Engineer: The target is a DUF5872 domain-containing protein from a viral metagenome: MPSRHTRKNTPWKGWNKQVPGTHQKTLMLKRCGKKCFLGSNKSFPICKKNTCTVSKKGVYAAYVRSRQYSSKGRKYKTIASKSRKMLLKM

The starting design is a 93-residue minibinder: QELDVSSPRYRRFLREEYLILEMLIEDAEEVFGDPDADPEDRRRLRYLERIFRRIERDFKQGRFTRRWAQNLFDLMLSLIRLLQRADDDDDDD

Co-folded model of the target and the binder:
Amino acid sequence: MPSRHTRKNTPWKGWNKQVPGTHQKTLMLKRCGKKCFLGSNKSFPICKKNTCTVSKKGVYAAYVRSRQYSSKGRKYKTIASKSRKMLLKM
Amino acid sequence: QELDVSSPRYRRFLREEYLILEMLIEDAEEVFGDPDADPEDRRRLRYLERIFRRIERDFKQGRFTRRWAQNLFDLMLSLIRLLQRADDDDDDD
């Protein structure tokens, strides 16, 4: 539905409420597999908590964080590349 | 900056980064086009959009110089930081 009002919401707004906690990450890794995590050791989760559903907001958040940290390590450049490719297809 | 802008693989990476920049510009227009948006943030966005139009011109002409890539990366980070300001300020509601 088109809106005539510009919204004050970033593309990742609301993701903090959907990020899985420590126990949820472990369960999601078992149930959903590695598709829900862009980094190693259950880092950079991109699925909504308690689901195996990849969230565009979660992918956006991963891109922003990894892009800002890309000078701090090759792993962040890898995560930025993965998230970028996902965003372009979603 | 050790990457070779003439490399086809690196040019593909730059094209992909440019397309994300287009998405972020459109998102920023939605965030800061609101009449209630902070006037300084709106002014900052207009400045960044002027830089974007120069980058867009070179992109459409296929001119992927080292300077262009540096400007692309700098604009990307500036735009992300501006958008994150809206996140921090918007939680008053």
């Amino acid at each position: 539905m088109p809106s005539r009002h510009t919204r004050k919401n970033t593309p990742w707004k609301g993701w903090n409420k959907q990020v899985p906690g420590t126990h949820q990450k472990t369960l999601m890794l078992k149930r959903c597999g590695k598709k829900c995590f862009l980094g190693s050791n259950k880092s950079f989760p991109i699925c909504k908590k308690n689901t195996c559903t990849v969230s565009k907001k979660g992918v956006y958040a991963a891109y922003v964080r990894s892009r800002q940290y890309s000078s701090k390590g090759r792993k962040y450049k890898t995560i930025a590349s993965k998230s970028r490719k996902m965003l372009l297809k979603m | 900056q050790e990457l070779d802008v003439s490399s086809p693989r690196y040019r593909r990476f730059l094209r992909e980064e440019y397309l994300i920049l287009e998405m972020l510009i459109e998102d920023a227009e939605e965030v800061f086009g609101d009449p209630d948006a902070d006037p300084e943030d709106r002014r900052r966005l207009r400045y960044l959009e002027r830089i974007f139009r120069r980058i867009e011109r070179d992109f459409k002409q296929g001119r992927f110089t080292r300077r262009w890539a540096q400007n692309l990366f700098d604009l990307m980070l500036s735009l992300i930081r501006l958008l994150q300001r809206a996140d921090d300020d918007d939680d008053d509601d």

Where do they meet?

Analyst: The site combines the target's helical residues from Lys56 to Leu88 with a loop near its N-terminus. On the binder's first helix, Glu16 and Glu17 face basic side chains, Ile20 lies against target Tyr63, Arg84, Leu87 and Leu88, and Asp27 hydrogen-bonds to target Tyr60. The binder's third helix reaches target Gln68, Thr10 and Trp12. All these structures and binding effects are computed estimates that experiments would have to confirm.

Engineer: In the first trial, does E16Y weaken or strengthen the association?

Analyst: It is predicted to weaken it greatly. Binder Glu16 forms salt bridges with target Arg84 and Lys85 and rests against Leu88. With tyrosine, the binder has no reliable placement. Losing the negative charge beside that basic pair is a plausible cause.

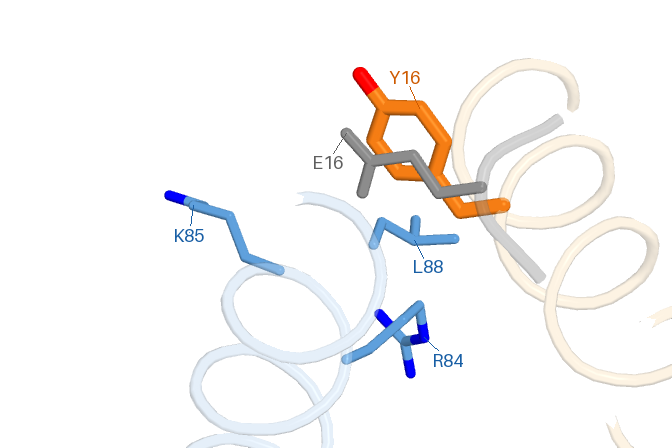
E16Y beside target Arg84, Lys85 and Leu88, with the old side chain gray, the new one orange and target residues blue. Dashes in these pictures mark polar contacts in a single prediction; the discussion ignores those that don't recur across predictions.

Engineer: What's the likely effect of E16L+L83Y?

Analyst: Likely a large loss in binding. Leucine cannot replace Glu16's salt bridges, and tyrosine adds bulk where binder Leu83 touches target Trp12. The binding arrangement becomes uncertain. Either change could be responsible, though the result fits a need for an acid at binder position 16.

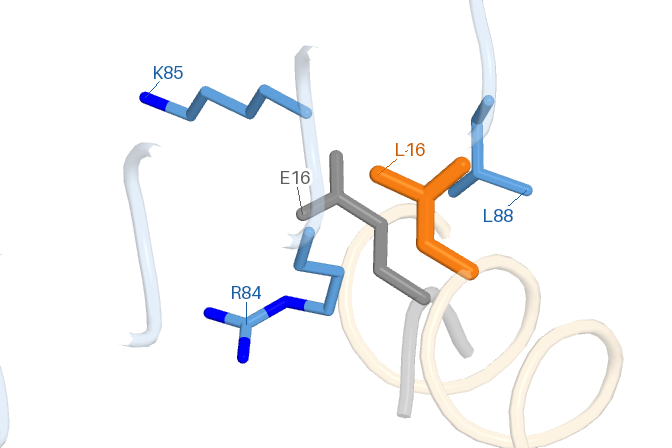
E16L with target Arg84, Lys85 and Leu88.

Engineer: Does E17M+E29H retain less affinity than the running best?

Analyst: Yes, it is predicted to retain far less. Binder Glu17 hydrogen-bonds to target Tyr63 and pairs with Arg67 and Arg84, whereas binder Glu29 has no lasting contact. The variant yields no dependable complex. Removing Glu17's charge is the natural suspect, but the changes are not separated.

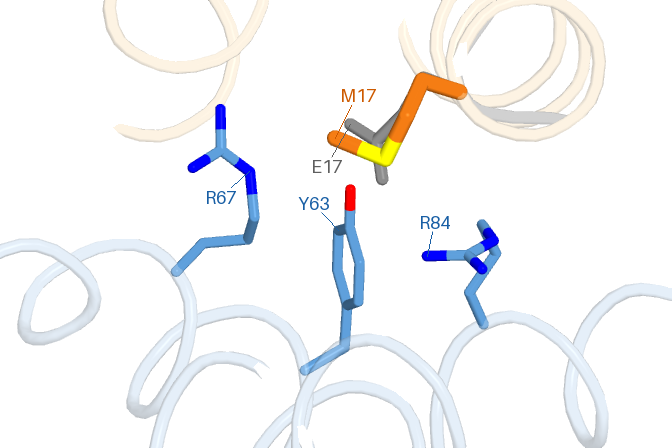
E17M with target Tyr63, Arg67 and Arg84.

Engineer: What is the net effect of L24F?

Analyst: A predicted net gain in binding. Binder Leu24 only grazes target Tyr60, while phenylalanine nestles against Trp12, Tyr60, Tyr63 and Val64. Binder Met76 also gains contact with target Tyr63. The larger ring probably fills an aromatic hollow that leucine leaves partly empty. L24F joins the running best.

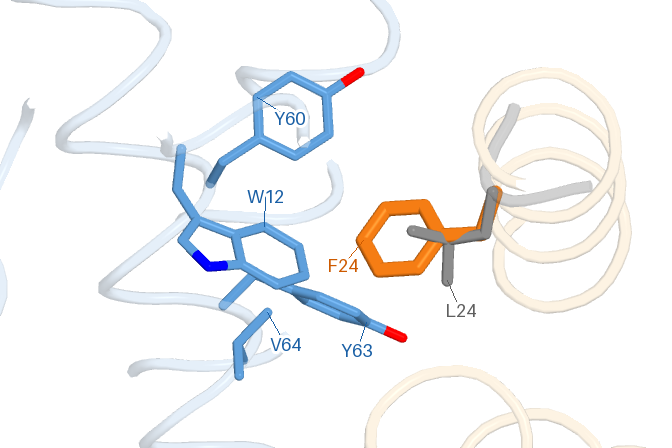
L24F with target Trp12, Tyr60, Tyr63 and Val64.

Engineer: Pick the word for A86L's binding: stronger or weaker?

Analyst: Weaker, by prediction. Leucine makes fuller contact with target Thr10 than binder Ala86 does, and binder Val31 gains contact with target Lys8. However, binder Asp87 loses its packing against Thr10. The added bulk may disturb a neighbor's fit along the loop, and Ala86 stays.

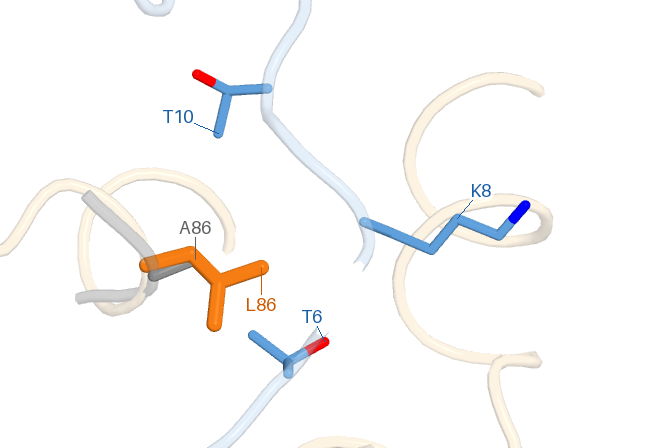
A86L with target Thr6, Lys8 and Thr10.

Engineer: Does F24D weaken or strengthen the association?

Analyst: It weakens it severely in the prediction. Binder Phe24 sits among target Trp12, Tyr60, Tyr63 and Val64, and with aspartate no trustworthy placement emerges. A short, charged side chain would leave that hollow unfilled and be costly to bury, even on a target rich in positive charge.

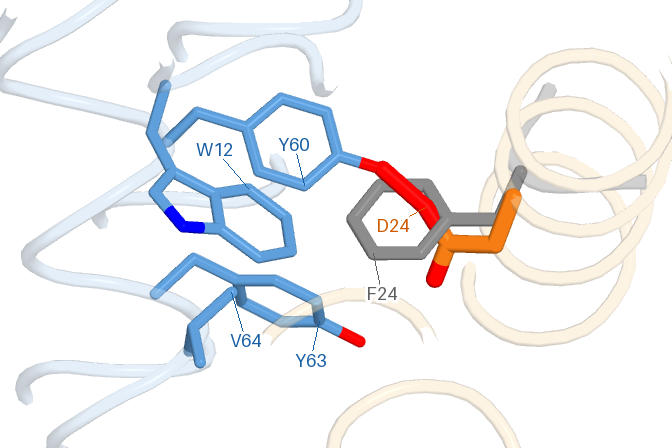
F24D with target Trp12, Tyr60, Tyr63 and Val64.

Engineer: What's the likely effect of F73H?

Analyst: Likely no real change in binding. Binder Phe73 leans on target Arg67, and histidine hydrogen-bonds to it instead. Binder Met76 also meets Arg67, and binder Arg12 moves away from the like charge of target Lys85, but binder Glu17 loses its hydrogen bond to target Tyr63. These shifts may cancel out. The running best keeps Phe73.

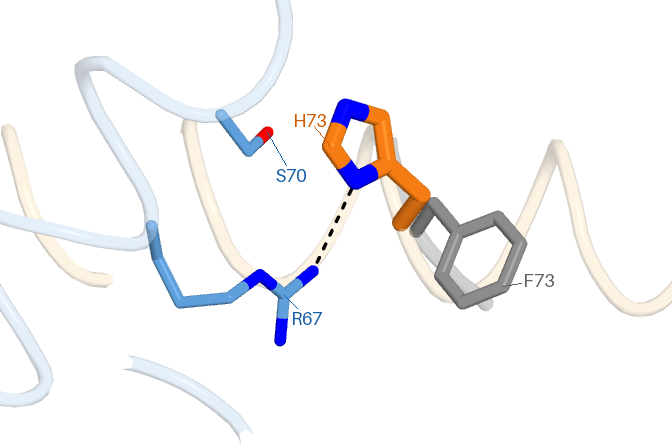
F73H with target Arg67 and Ser70.

Engineer: Does D93H retain less affinity than the running best?

Analyst: No, it is expected to retain about the same. Binder Asp93, at the tail's tip, touches target Lys17, while histidine finds no steady partner. Binder Asp87 loses packing against target Trp12, and binder Arg12 again leaves target Lys85. The terminal contact seems to matter little, and the change is not kept.

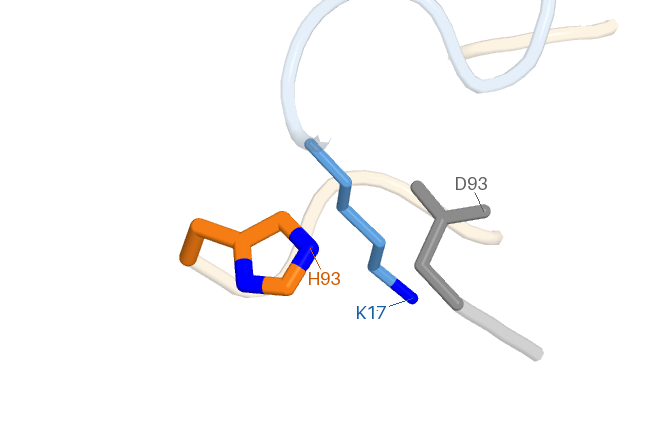
D93H with target Lys17, the old binder laid onto the new pose.

Engineer: What is the net effect of A37G?

Analyst: Essentially no net effect on predicted binding. Binder Ala37 lies in a loop without a regular target contact, and glycine just brushes target His5 and Thr6. Target Arg7 gains a salt bridge with binder Asp41 and contact with binder Ala86. Meanwhile, binder Glu16 loses packing against target Arg84, and binder Arg12 parts from target Lys85. The rearrangement brings no clear advantage, so Ala37 stays.

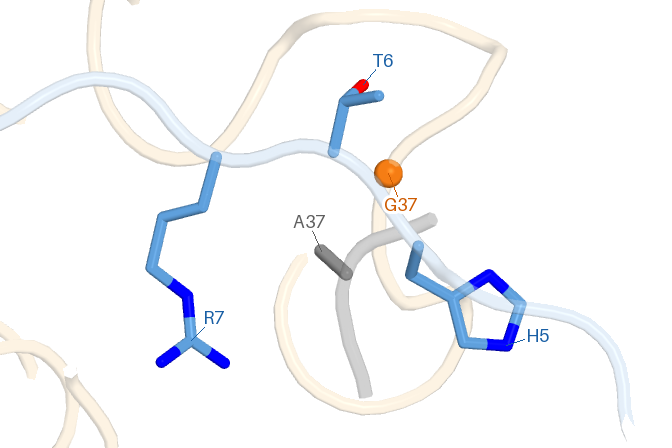
A37G with target His5, Thr6 and Arg7.

Engineer: Is M23K's binding stronger or weaker?

Analyst: Stronger, as modelled. Binder Met23 only skims target Tyr60, Leu87 and Leu88. Lysine sits near target Lys56, a pairing that would normally repel. Binder Arg12 is no longer close to target Lys85, but binder Asp90 loses a salt bridge with target Lys13. These contacts don't explain the gain. M23K is carried forward alongside L24F.

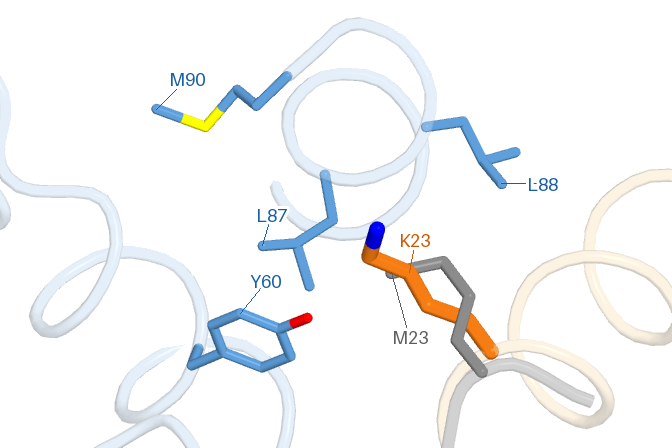
M23K with target Tyr60, Leu87, Leu88 and Met90.

Engineer: Does V31M weaken or strengthen the association?

Analyst: It is computed to weaken it sharply. Binder Val31 lightly touches target Lys8, Asn9 and Thr10, and methionine presses more fully against Lys8 and Thr10. Binder Asp27 gains a salt bridge with target Lys8, and binder Lys23 leaves target Lys56. That all sounds favorable, so the contacts give no clear reason for the loss. Val31 stays.

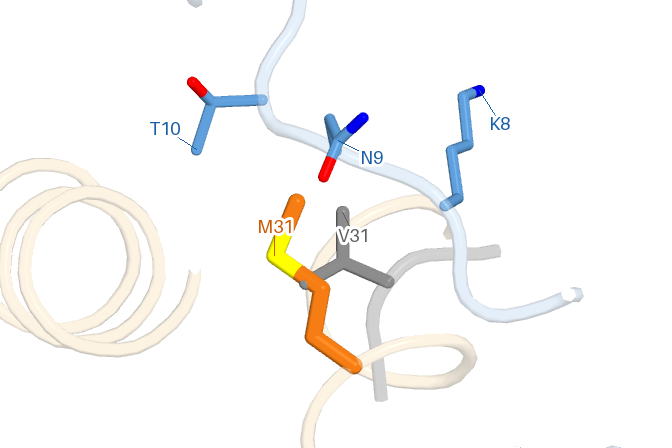
V31M with target Lys8, Asn9 and Thr10.

Engineer: What's the likely effect of V31Q?

Analyst: Likely a large loss in binding. Valine's light contact with the target loop gives way to a complex that cannot be placed with confidence. Since polar glutamine and nonpolar methionine both fare badly, the shared problem may be a side chain too long for this spot.

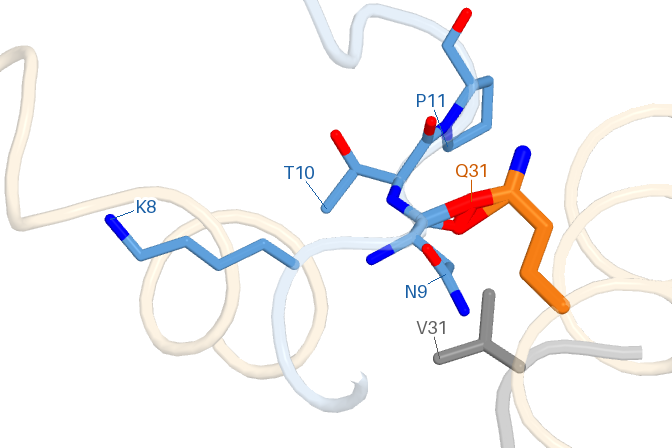
V31Q with target Lys8, Asn9, Thr10 and Pro11.

Engineer: Does K23F retain less affinity than the running best?

Analyst: Yes, far less is predicted. The change removes binder Lys23's positive charge from beside target Lys56, yet leaves no convincing bound arrangement. Methionine and lysine are both flexible and both tolerated, so a rigid, bulky ring may not fit here, although it suits the next position.

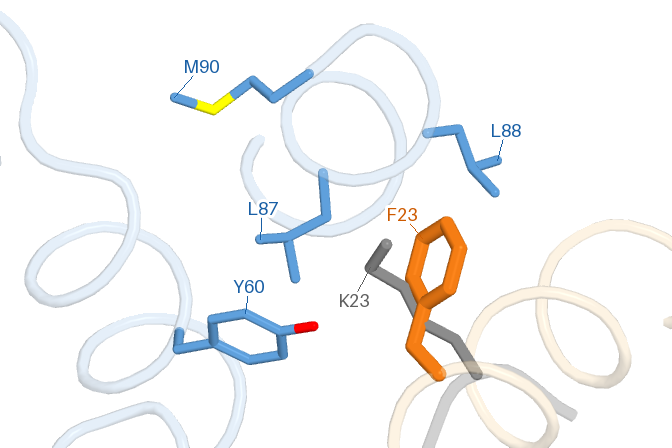
K23F with target Tyr60, Leu87, Leu88 and Met90.

Engineer: What is the net effect of L77F?

Analyst: A net loss in predicted binding. Binder Leu77 rests against target Gln68, whereas phenylalanine only glances off Arg67. Binder Met76 and Ile80 lose contact with target Tyr63 and Gln68, respectively. Binder Glu30 and Asp90 gain salt bridges with target Lys8 and Lys13, apparently without compensating. The ring may unseat the third helix, and Leu77 stays.

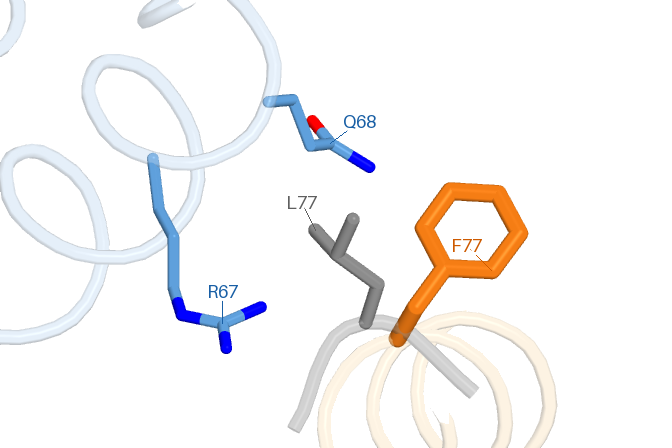
L77F with target Arg67 and Gln68.

Engineer: Stronger or weaker for E17K?

Analyst: Much weaker, according to the prediction. Binder Glu17 engages target Tyr63, Arg67 and Arg84, and with lysine the placement becomes unreliable. Reversing the charge probably turns attraction to those arginines into repulsion. This single change supports the earlier suspicion about E17M.

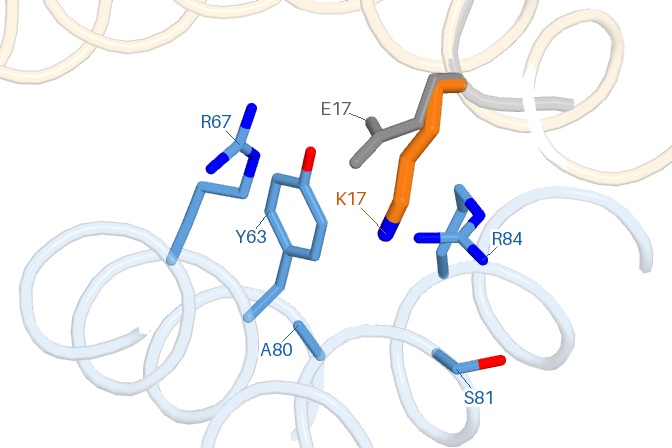
E17K with target Tyr63, Arg67, Ala80, Ser81 and Arg84, the variant laid onto the earlier design's pose.

Engineer: Does F73L+I80K weaken or strengthen the association?

Analyst: It is predicted to weaken it greatly. In the running best, binder Phe73 now only brushes target Arg67, while binder Ile80 fits against Val64, Arg67 and Gln68. The variant has no well-defined position on the target. Lysine would put a positive charge into close packing beside an arginine, which could explain the loss, but neither change is isolated.

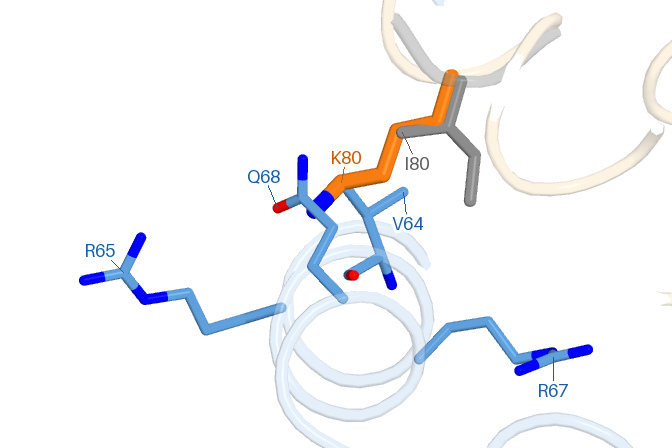
I80K with target Val64, Arg65, Arg67 and Gln68, the variant laid onto the earlier design's pose.

Engineer: What's the likely effect of A69R+F73L?

Analyst: Likely a gain in binding. Binder position 69 has no steady target contact as either alanine or arginine. At position 73, phenylalanine's faint contact with target Arg67 becomes a backbone hydrogen bond with leucine in place. Binder Leu19 gains packing against target Leu88, and binder Asp27 a hydrogen bond to target Tyr60.

There are costs: binder Glu16 loses its salt bridge with target Arg84, and binder Glu17 its bonds to target Tyr63 and Arg67. The binder may settle slightly differently, and neither change can take the credit alone. Both are kept. Leu73's presence here also makes I80K the likelier cause of the previous loss.

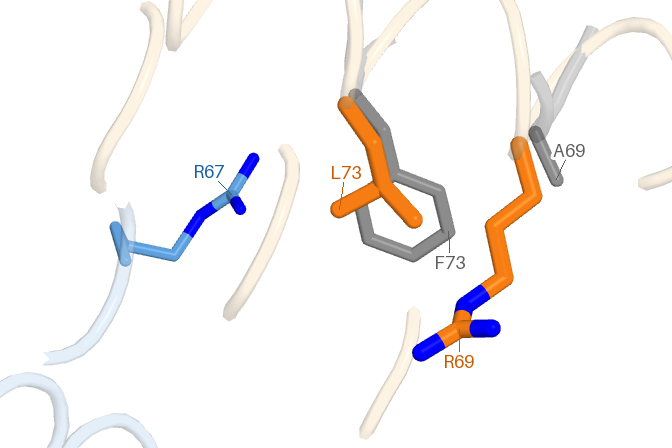
A69R+F73L with target Arg67.

Engineer: Which design comes out best overall?

Analyst: The one carrying M23K+L24F+A69R+F73L, which has a confidently modelled interface and is predicted to bind far better than the start.

Its sequence is: QELDVSSPRYRRFLREEYLILEKFIEDAEEVFGDPDADPEDRRRLRYLERIFRRIERDFKQGRFTRRWRQNLLDLMLSLIRLLQRADDDDDDD

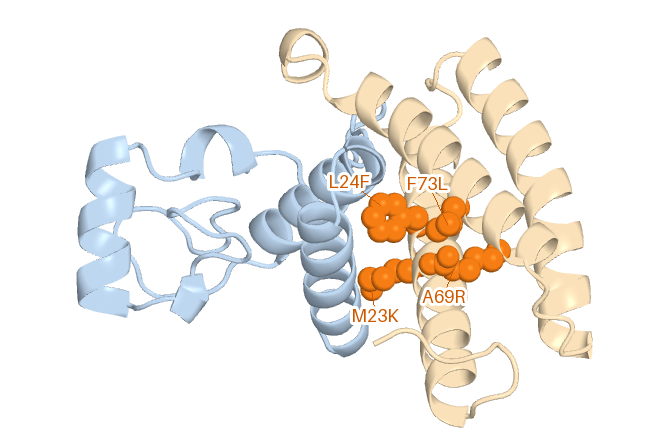
The whole final complex, with the target pale blue, the binder pale orange and side chains that differ from the start as orange spheres.

Engineer: So what does this target want from a binder?

Analyst: The predictions favor a nonpolar center with acids at its edge. On the binder's first helix, Phe24 fills the hollow formed by target Trp12, Tyr60, Tyr63 and Val64, while Phe13, Leu19 and Ile20 cover the patch around target Arg84 and Leu88. Glutamates are favored at binder positions 16 and 17, near target Arg84 and Lys85, even though their salt bridges vary between models.

On the binder's third helix, the favored design has aliphatic Met76, Leu77 and Ile80 against the target stretch from Tyr63 to Gln68, and Leu83 against target Thr10 and Trp12. Binder Asp27, Gln84 and Asp87 supply hydrogen bonds. Lys23 and the Arg69 and Leu73 pair are favored too, for less certain reasons.

The predictions disfavor replacing either glutamate, putting aspartate at binder position 24 and, probably, putting lysine at 80. They also disfavor phenylalanine at 23 or 77 and longer side chains at 31 or 86, facing the target loop. Added bulk is predicted to help where a hollow can receive it, and extra contacts alone do not assure a gain.